Q: The target is a DivIVA domain-containing protein from Luteipulveratus sp. YIM 133132.

Target sequence: MSLSPEDLIKVELRMGRRGDGYDEVSVDDRLDAVVTAMRASQPYQHLLDPAGLAPAGRWRRGYDRAQVDALLGRLRDEAVHPS

Starting antibody Fv, numbered sequentially along each chain: VH: QVQLVQSGAEVKKPGSSVKVSCKASGGNLVVLRISWVRQAPGQGLEWMGWITPLFGETNYAQKFQGRVIITADESSNTAYMELNSLKSEDTAVYYCAKMQTGRRIQLSGGSGGMKEIWGQGTMVTVSS VL: DIVLTQTPLSLPVSLGDQASISCRSSQSLLDDDGDNLLHWYLQKPGQSPKLLIYKASNRASGVPDRFSGSGSGTDFTLKISRVEAEDLGVYFCSQYLEGYPYTFGAGTKLELK

Computed backbone of the complex, before any changes:
């Protein structure tokens, strides 16, 4: 049930409408930081708040906000309630 | 390496329903987008819909809207496709597949996330 | 729906021949980053399709360099520089453009003369 580093590498996020998503690089960097911390057995809860994620540029698609928020929310739930 | 293994072949009568299973091993189904695609004998591929289990989202091809139900069970790591009101033209091989449709590949160092995974297919024959 | 039209539908060859297969889309397949979301598959009898080329021109892992893809927008080509016996089968183009149903070309059967 708990998501692994490999799960986070494979997760498929939908693209949002132009101007409505989180910046793709901002999200990818955040998830990479979570993966790195998981693999190192380091705390990662401080990385799970969508605050600080950059919005996608006005004319660009980024990742869908609802899906990113849901993914980070699930990770927060797992970090508080480990298996 | 993720693998998708489907349930066995089925023979059905017109007007009945079929439910095909697609079990993932070597990986977690919940993070994948799983598509269902069918292929009638000697014909091309036809997309039926997909599910993203992590987000609880489904999308159905208009041709199958109202007849197809795609679900997933996280605890059994299995996706399902149910097709109702079967007709003889529904005779086909049904595939589940993880197609490379996402953009989330940076963490794998290049092409590592660009692998597609297809189940072995399930023949469904609809005959009187 | 985005329609993908493949030509030819049947392509008889001798081993060692060059082969060329066309896929034309009813609308542009460019995404916001300039990637062409057009993909090529090979399906052998009794098997699931296998990805050969993704985003018009990129070979999937393990695909020999005799396969190449080209094209942009609406017109795409798959080329095989020297056909080998293992290359025989049906080739499909496909697209997964965001916001559209996934669609496939009708297929091109590459077969011996």
């Amino acid at each position: 049930m708990s998501l692994s580093p490999e799960d986070l590498i494979k997760v498929e996020l939908r693209m949002g409408r132009r101007g409505d998503g989180y910046d793709e690089v901002s999200v990818d960097d955040r998830l990479d930081a979570v993966v790195t911390a998981m693999r190192a057995s380091q705390p990662y809860q401080h990385l799970l708040d969508p605050a600080g994620l950059a919005p996608a540029g006005r004319w660009r698609r980024g990742y869908d906000r609802a899906q990113v928020d849901a993914l980070l929310g699930r990770l927060r739930d797992e970090a508080v309630h480990p298996s | 390496q993720v693998q998708l293994v489907q349930s066995g072949a089925e023979v059905k009568k017109p007007g009945s329903s079929v439910k095909v299973s697609c079990k993932a091993s070597g990986g977690n189904l919940v993070v994948l987008r799983i598509s269902w695609v069918r292929q009638a004998p000697g014909q091309g591929l036809e997309w039926m819909g997909w599910i993203t289990p992590l987000f609880g989202e489904t999308n159905y091809a208009q041709k199958f809207q109202g007849r197809v139900i795609i679900t997933a069970d996280e605890s059994s790591n299995t996706a399902y496709m149910e097709l109702n009101s079967l007709k003889s033209e529904d005779t086909a091989v049904y595939y589940c597949a993880k197609m490379q449709t996402g953009r989330r590949i940076q963490l794998s160092g290049g092409s590592g996330g660009m692998k597609e995974i297809w189940g072995q297919g399930t023949m469904v024959t609809v005959s009187s | 729906d985005i329609v993908l039209t493949q030509t030819p539908l049947s392509l008889p060859v001798s081993l060692g021949d060059q082969a060329s297969i066309s896929c034309r889309s009813s609308q542009s397949l460019l995404d916001d980053d300039g990637d062409n979301l057009l993909h090529w598959y090979l399906q052998k009898p009794g098997q699931s399709p296998k990805l050969l080329i993704y985003k018009a021109s990129n070979r999937a892992s393990g695909v020999p360099d005799r396969f190449s893809g080209s094209g942009s927008g609406t017109d795409f080509t798959l080329k095989i520089s020297r056909v080998e016996a293992e290359d025989l089968g049906v080739y499909f183009c496909s697209q997964y453009l965001e916001g559209y149903p996934y669609t496939f070309g009708a297929g091109t059967k590459l077969e011996l003369k």

A: All structures and binding effects here are computational predictions, not measurements.

Q: Do heavy N28Y, V31H and L107W render the binder less effective at binding the target?

A: Yes, far less effective, by prediction. Originally, heavy Asn28 hydrogen-bonds to target Asp7, heavy Val31 rests on target Asp7 and Val11, and heavy Leu107 lies against target Ile9, Leu31 and Asp32. Three larger rings may crowd these sites, but the variant has no reliable pose to examine. The starting design stays.

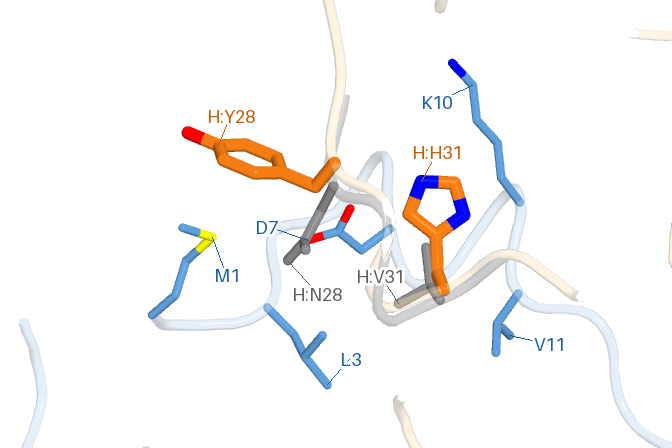
Heavy V31H and N28Y near target Leu3, Asp7, Lys10 and Val11, with old side chains gray, new ones orange and target residues blue. The close-ups each come from a single predicted structure, whose polar contacts are dashed; the text goes by what most predictions agree on, which may be fewer bonds.

Q: Do heavy R103K and Q106G, both in CDR-H3, make the binder stickier?

A: No, about equally sticky in the prediction, so neither is kept. Heavy Arg103 packs against target Met15 and forms a salt bridge with target Glu24, whereas lysine only grazes them. Heavy Gln106 has no steady contact to lose. The weakened contacts cost surprisingly little.

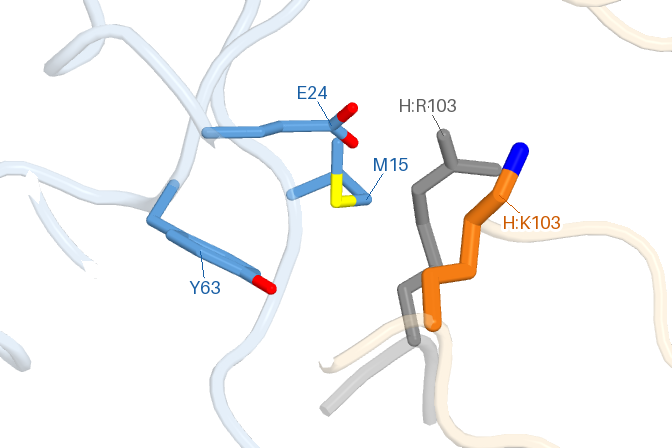
Heavy R103K beside target Met15, Glu24 and Tyr63.

Q: Which direction does binding move with heavy V31Q and G102R?

A: Sharply downward, as modelled, and both are dropped. Heavy Val31 and Gly102 each use their backbone to hydrogen-bond with target Glu12. A polar glutamine may suit target Val11 poorly, or arginine may not fit, but no dependable pose emerges to settle it.

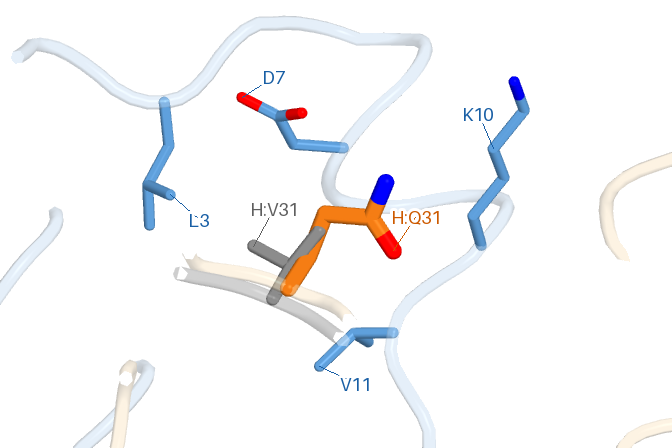
Heavy V31Q near target Leu3, Asp7, Lys10 and Val11.

Q: Would the binder bind better or worse after heavy L32R, heavy R104K and light D32S?

A: Worse, the prediction says, so the starting design remains. Heavy Arg32 brings positive charge near target Lys10. Heavy Lys104 loses the arginine's contacts, including a salt bridge to target Asp28, and light Ser32 gives up salt bridges to target Arg18 and Arg61. Poorer charge matching is a plausible cause, though no single mutation can be blamed.

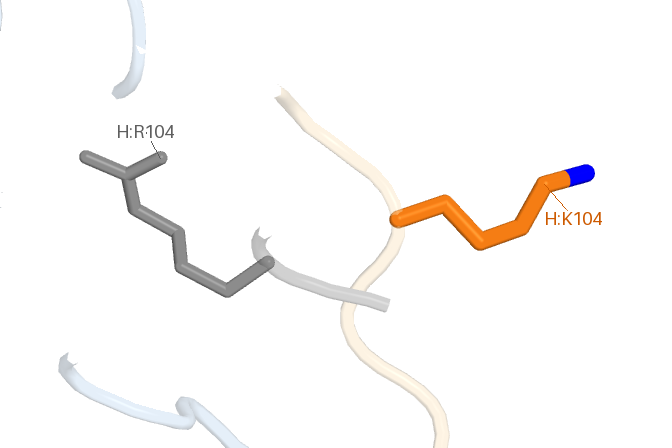
Heavy R104K, with the old binder laid onto the new pose and no target residue close enough to draw.

Q: Does the variant with heavy L54G, heavy F55M and light E98Y retain, exceed or fall short of the binding of the best design so far?

A: It is predicted to fall far short and is discarded. In CDR-H2, heavy Leu54 leans on target Arg74, and heavy Phe55 covers target Leu13, Gln67 and Ala70. Light Glu98 only skims the target. Losing hydrophobic bulk may matter, but the new pose is too uncertain to tell.

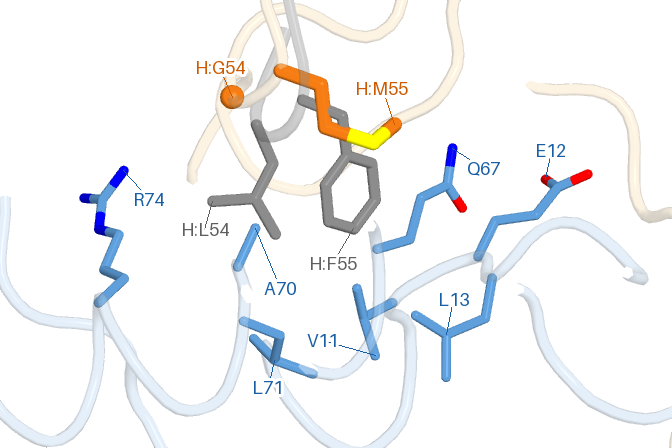
Heavy F55M and L54G, laid onto the earlier design's pose, near target Leu13, Gln67, Ala70 and Arg74.

Q: Do heavy V31I and R104P render the binder less effective?

A: No, more effective by prediction, and both are carried forward. Heavy Ile31 still packs against target Asp7 and Val11 and now reaches target Lys10. Heavy Pro104 gives up the arginine's packing and its salt bridge to target Asp28, yet neighboring heavy Arg103 gains a backbone hydrogen bond with target Leu13. Proline may favor a loop shape that fits better.

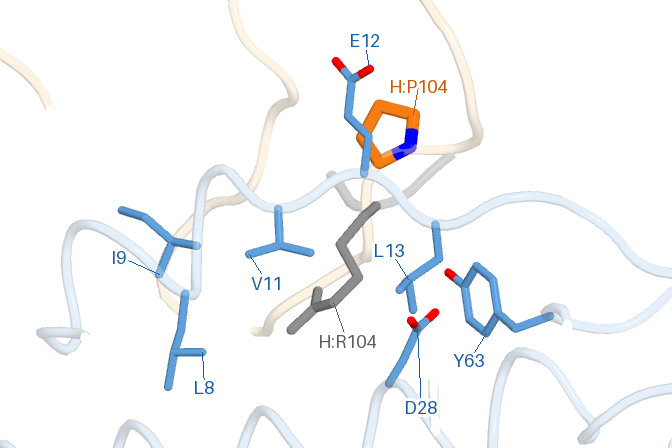
Heavy R104P near target Val11, Glu12, Leu13, Asp28 and Tyr63.

Q: Do heavy E57P, heavy G102E and light D32E make it stickier?

A: No, predicted binding is about the same, and the design is unchanged. Heavy Pro57 loses a salt bridge to target Arg14, while heavy Glu102 settles against target Glu12 and Arg14. Light Asp32 currently has no salt bridge, and the longer glutamate reaches target Arg61. Gains and losses may cancel.

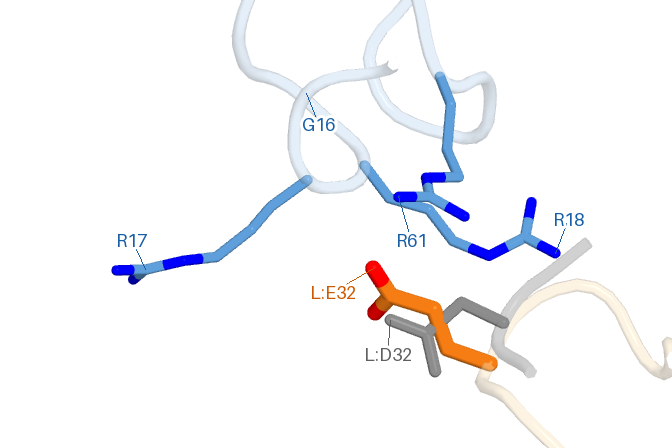
Light D32E near target Arg17, Arg18 and Arg61.

Q: Which way does binding move with heavy I31V and L107I?

A: It stays flat in the prediction, so neither is adopted. Heavy Val31 loses the contact with target Lys10. Heavy Ile107 keeps leucine's contacts with target Ile9, Leu31 and Asp32 and adds target Val35. Either branched hydrophobic residue seems acceptable at each site.

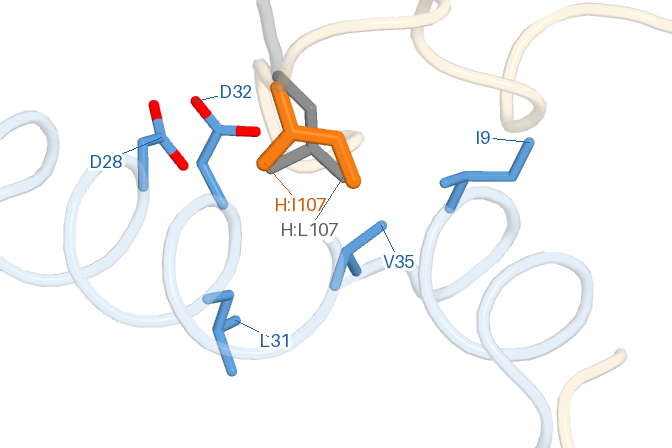
Heavy L107I against target Ile9, Leu31, Asp32 and Val35.

Q: Would it bind better or worse after heavy G56D, heavy I105P and light D32E?

A: Better, as computed, and all three join the best design so far. Heavy position 56 has no steady contact either way. Heavy Ile105 packs against target Leu13 and Leu31 and shares a backbone hydrogen bond with target Val11; proline instead packs against target Val11 and Leu31. Light Glu32 again pairs with target Arg61. That charge pair or a stiffer CDR-H3 could help, but neither is tested alone.

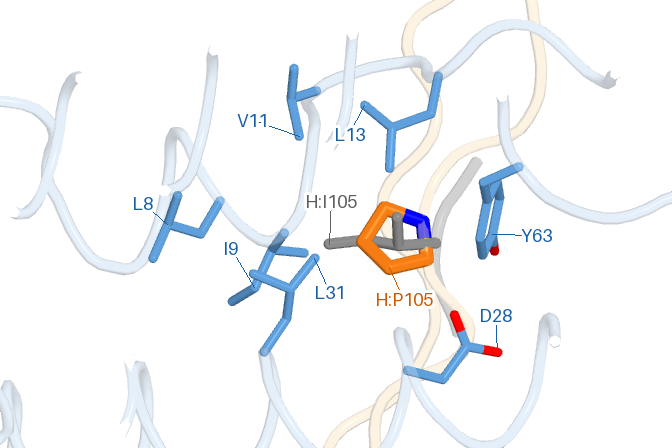
Heavy I105P near target Val11, Leu13 and Leu31.

Q: With heavy F55Y and G112P, is binding retained, exceeded or reduced?

A: Retained, by prediction, and neither is kept. Heavy Tyr55 holds on to target Leu13 and Gln67, loses target Ala70, and hydrogen-bonds to the backbone of target Glu12. Heavy position 112 merely brushes the target with either residue. Preserving the aromatic ring may explain the tolerance.

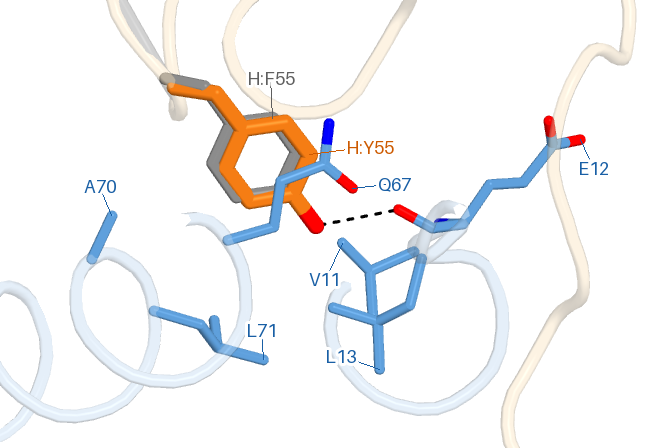
Heavy F55Y near target Glu12, Leu13, Gln67 and Ala70.

Q: Do heavy F55I and P104F render the binder less effective?

A: Yes, less effective as modelled, so both are dropped. Heavy Ile55 trades target Leu13 and Ala70 for target Ala66. Heavy Phe104 presses on target Lys10, Val11 and Glu12, where proline makes only glancing contact, and heavy Asn28 and Ile31 lose target Asp7. Either mutation might shift how the antibody sits.

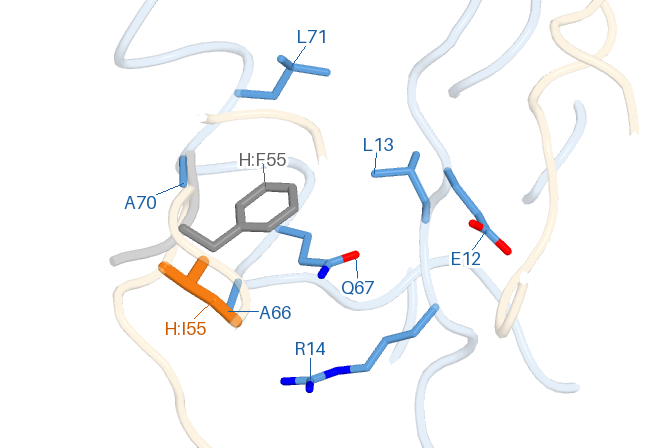
Heavy F55I near target Leu13, Ala66, Gln67 and Ala70.

Q: Do heavy L107K, heavy G112M and light D33W make it stickier?

A: No, about equally sticky by prediction, and none is adopted. Heavy Lys107 abandons leucine's packing on target Ile9 and Leu31, and heavy Met112 finds no steady partner. Light Trp33 exchanges a salt bridge to target Arg61 for packing against target Arg18, Arg60 and Arg61. Aromatic rings pair well with arginine, which may offset the losses.

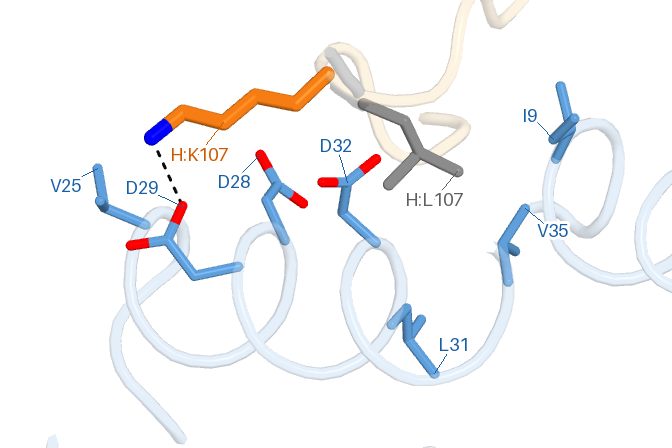
Heavy L107K near target Ile9, Asp28, Leu31 and Asp32.

Q: Which direction does binding move with heavy V30D and Q100H?

A: Downward in the prediction, so both are discarded. Heavy Val30 hardly meets the target, while aspartate forms a salt bridge with target Arg74. Heavy His100 hydrogen-bonds to target Glu12, where glutamine only packs. These contacts look favorable and do not explain the decline.

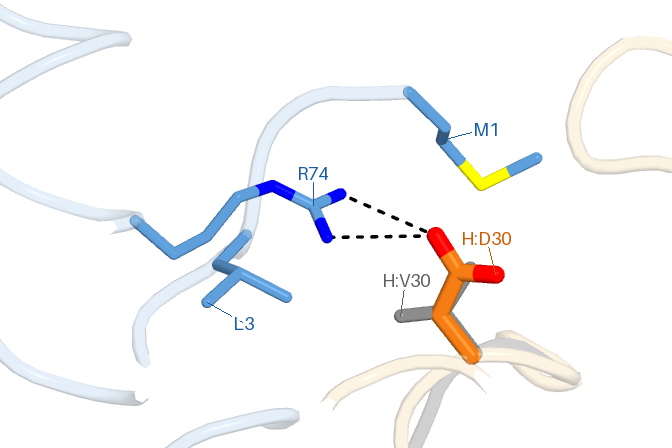
Heavy V30D near target Met1, Leu3 and Arg74.

Q: Would it bind better or worse after heavy T52S, T58I and M99L?

A: Better, according to the prediction, and all three are kept. Heavy positions 52 and 58 have no steady target contact before or after, and heavy 99 still only grazes target Glu12. Elsewhere, light Asp31 and Glu98 gain salt bridges to target Arg61 and Arg14, respectively. The effect is probably indirect, perhaps through loop positioning.

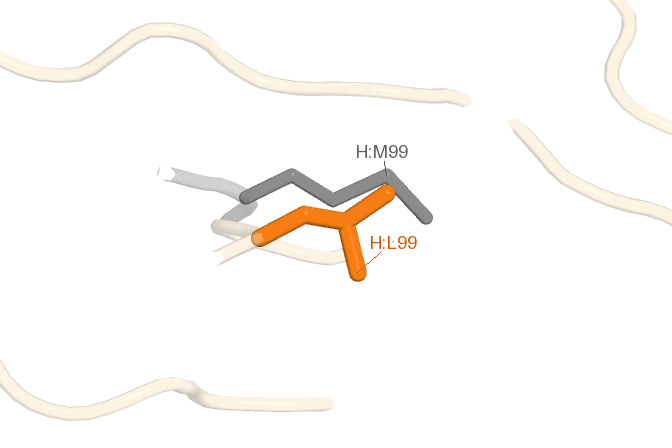
Heavy M99L, with no target residue close enough to draw.

Q: Does the variant with heavy P104G, S108N and G113S retain, exceed or fall short of the best design so far?

A: It is expected to retain that binding, and the design is unchanged. Heavy Asn108 loses serine's hydrogen bonds to target Asp32, while heavy positions 104 and 113 make little contact either way. Neither the proline at heavy 104 nor those hydrogen bonds appears essential here.

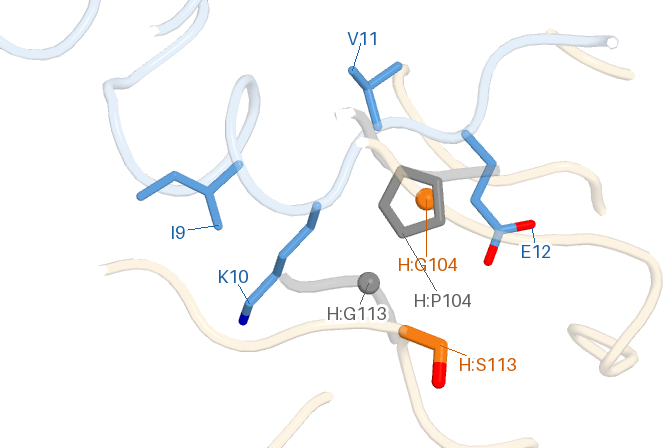
Heavy P104G and G113S near target Ile9, Lys10, Val11 and Glu12.

Q: Which design is best overall?

A: The one carrying heavy V31I, T52S, G56D, T58I, M99L, R104P and I105P, plus light D32E. It is predicted to bind far better than the start, with a confidently modelled interface.

Final sequence: VH: QVQLVQSGAEVKKPGSSVKVSCKASGGNLVILRISWVRQAPGQGLEWMGWISPLFDEINYAQKFQGRVIITADESSNTAYMELNSLKSEDTAVYYCAKLQTGRPPQLSGGSGGMKEIWGQGTMVTVSS VL: DIVLTQTPLSLPVSLGDQASISCRSSQSLLDEDGDNLLHWYLQKPGQSPKLLIYKASNRASGVPDRFSGSGSGTDFTLKISRVEAEDLGVYFCSQYLEGYPYTFGAGTKLELK

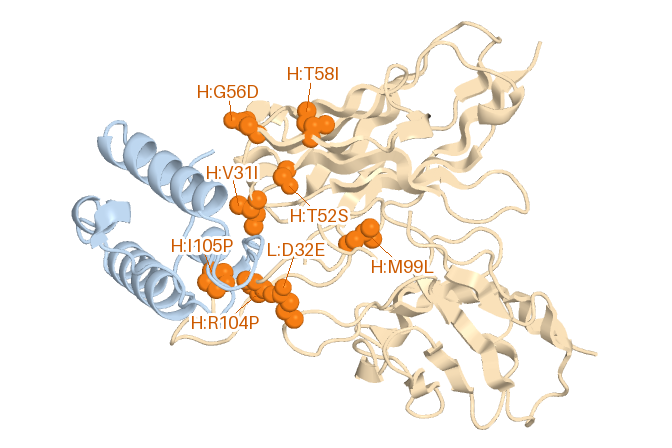
The final complex, with the target pale blue, the binder pale orange and side chains that differ from the start as orange spheres.

Q: What does this target want from a binder?

A: The predictions favor branched hydrophobic residues at heavy 31, against target Val11, and at heavy 107, against target Ile9 and Leu31, although lysine at 107 is tolerated in one combination. They favor an aromatic ring at heavy 55 over target Leu13 and Gln67, a compact residue at heavy 104, and proline at heavy 105.

Around that packing, the modelled interface matches charges. Heavy Lys98 and Arg103 meet target Glu12 and Glu24. Heavy Glu57 and light Glu98 meet target Arg14, heavy Glu74 meets target Arg74, and acidic light residues 31 to 33 face target Arg61, with light Glu32 also reaching target Arg18.

The predictions argue against polar residues at heavy 31, losing the ring at heavy 55, introducing lysine or phenylalanine at heavy 104, and placing positive charge beside target Lys10. Each warning comes from combined mutations and is therefore tentative. An added salt bridge alone is no guarantee of better predicted binding.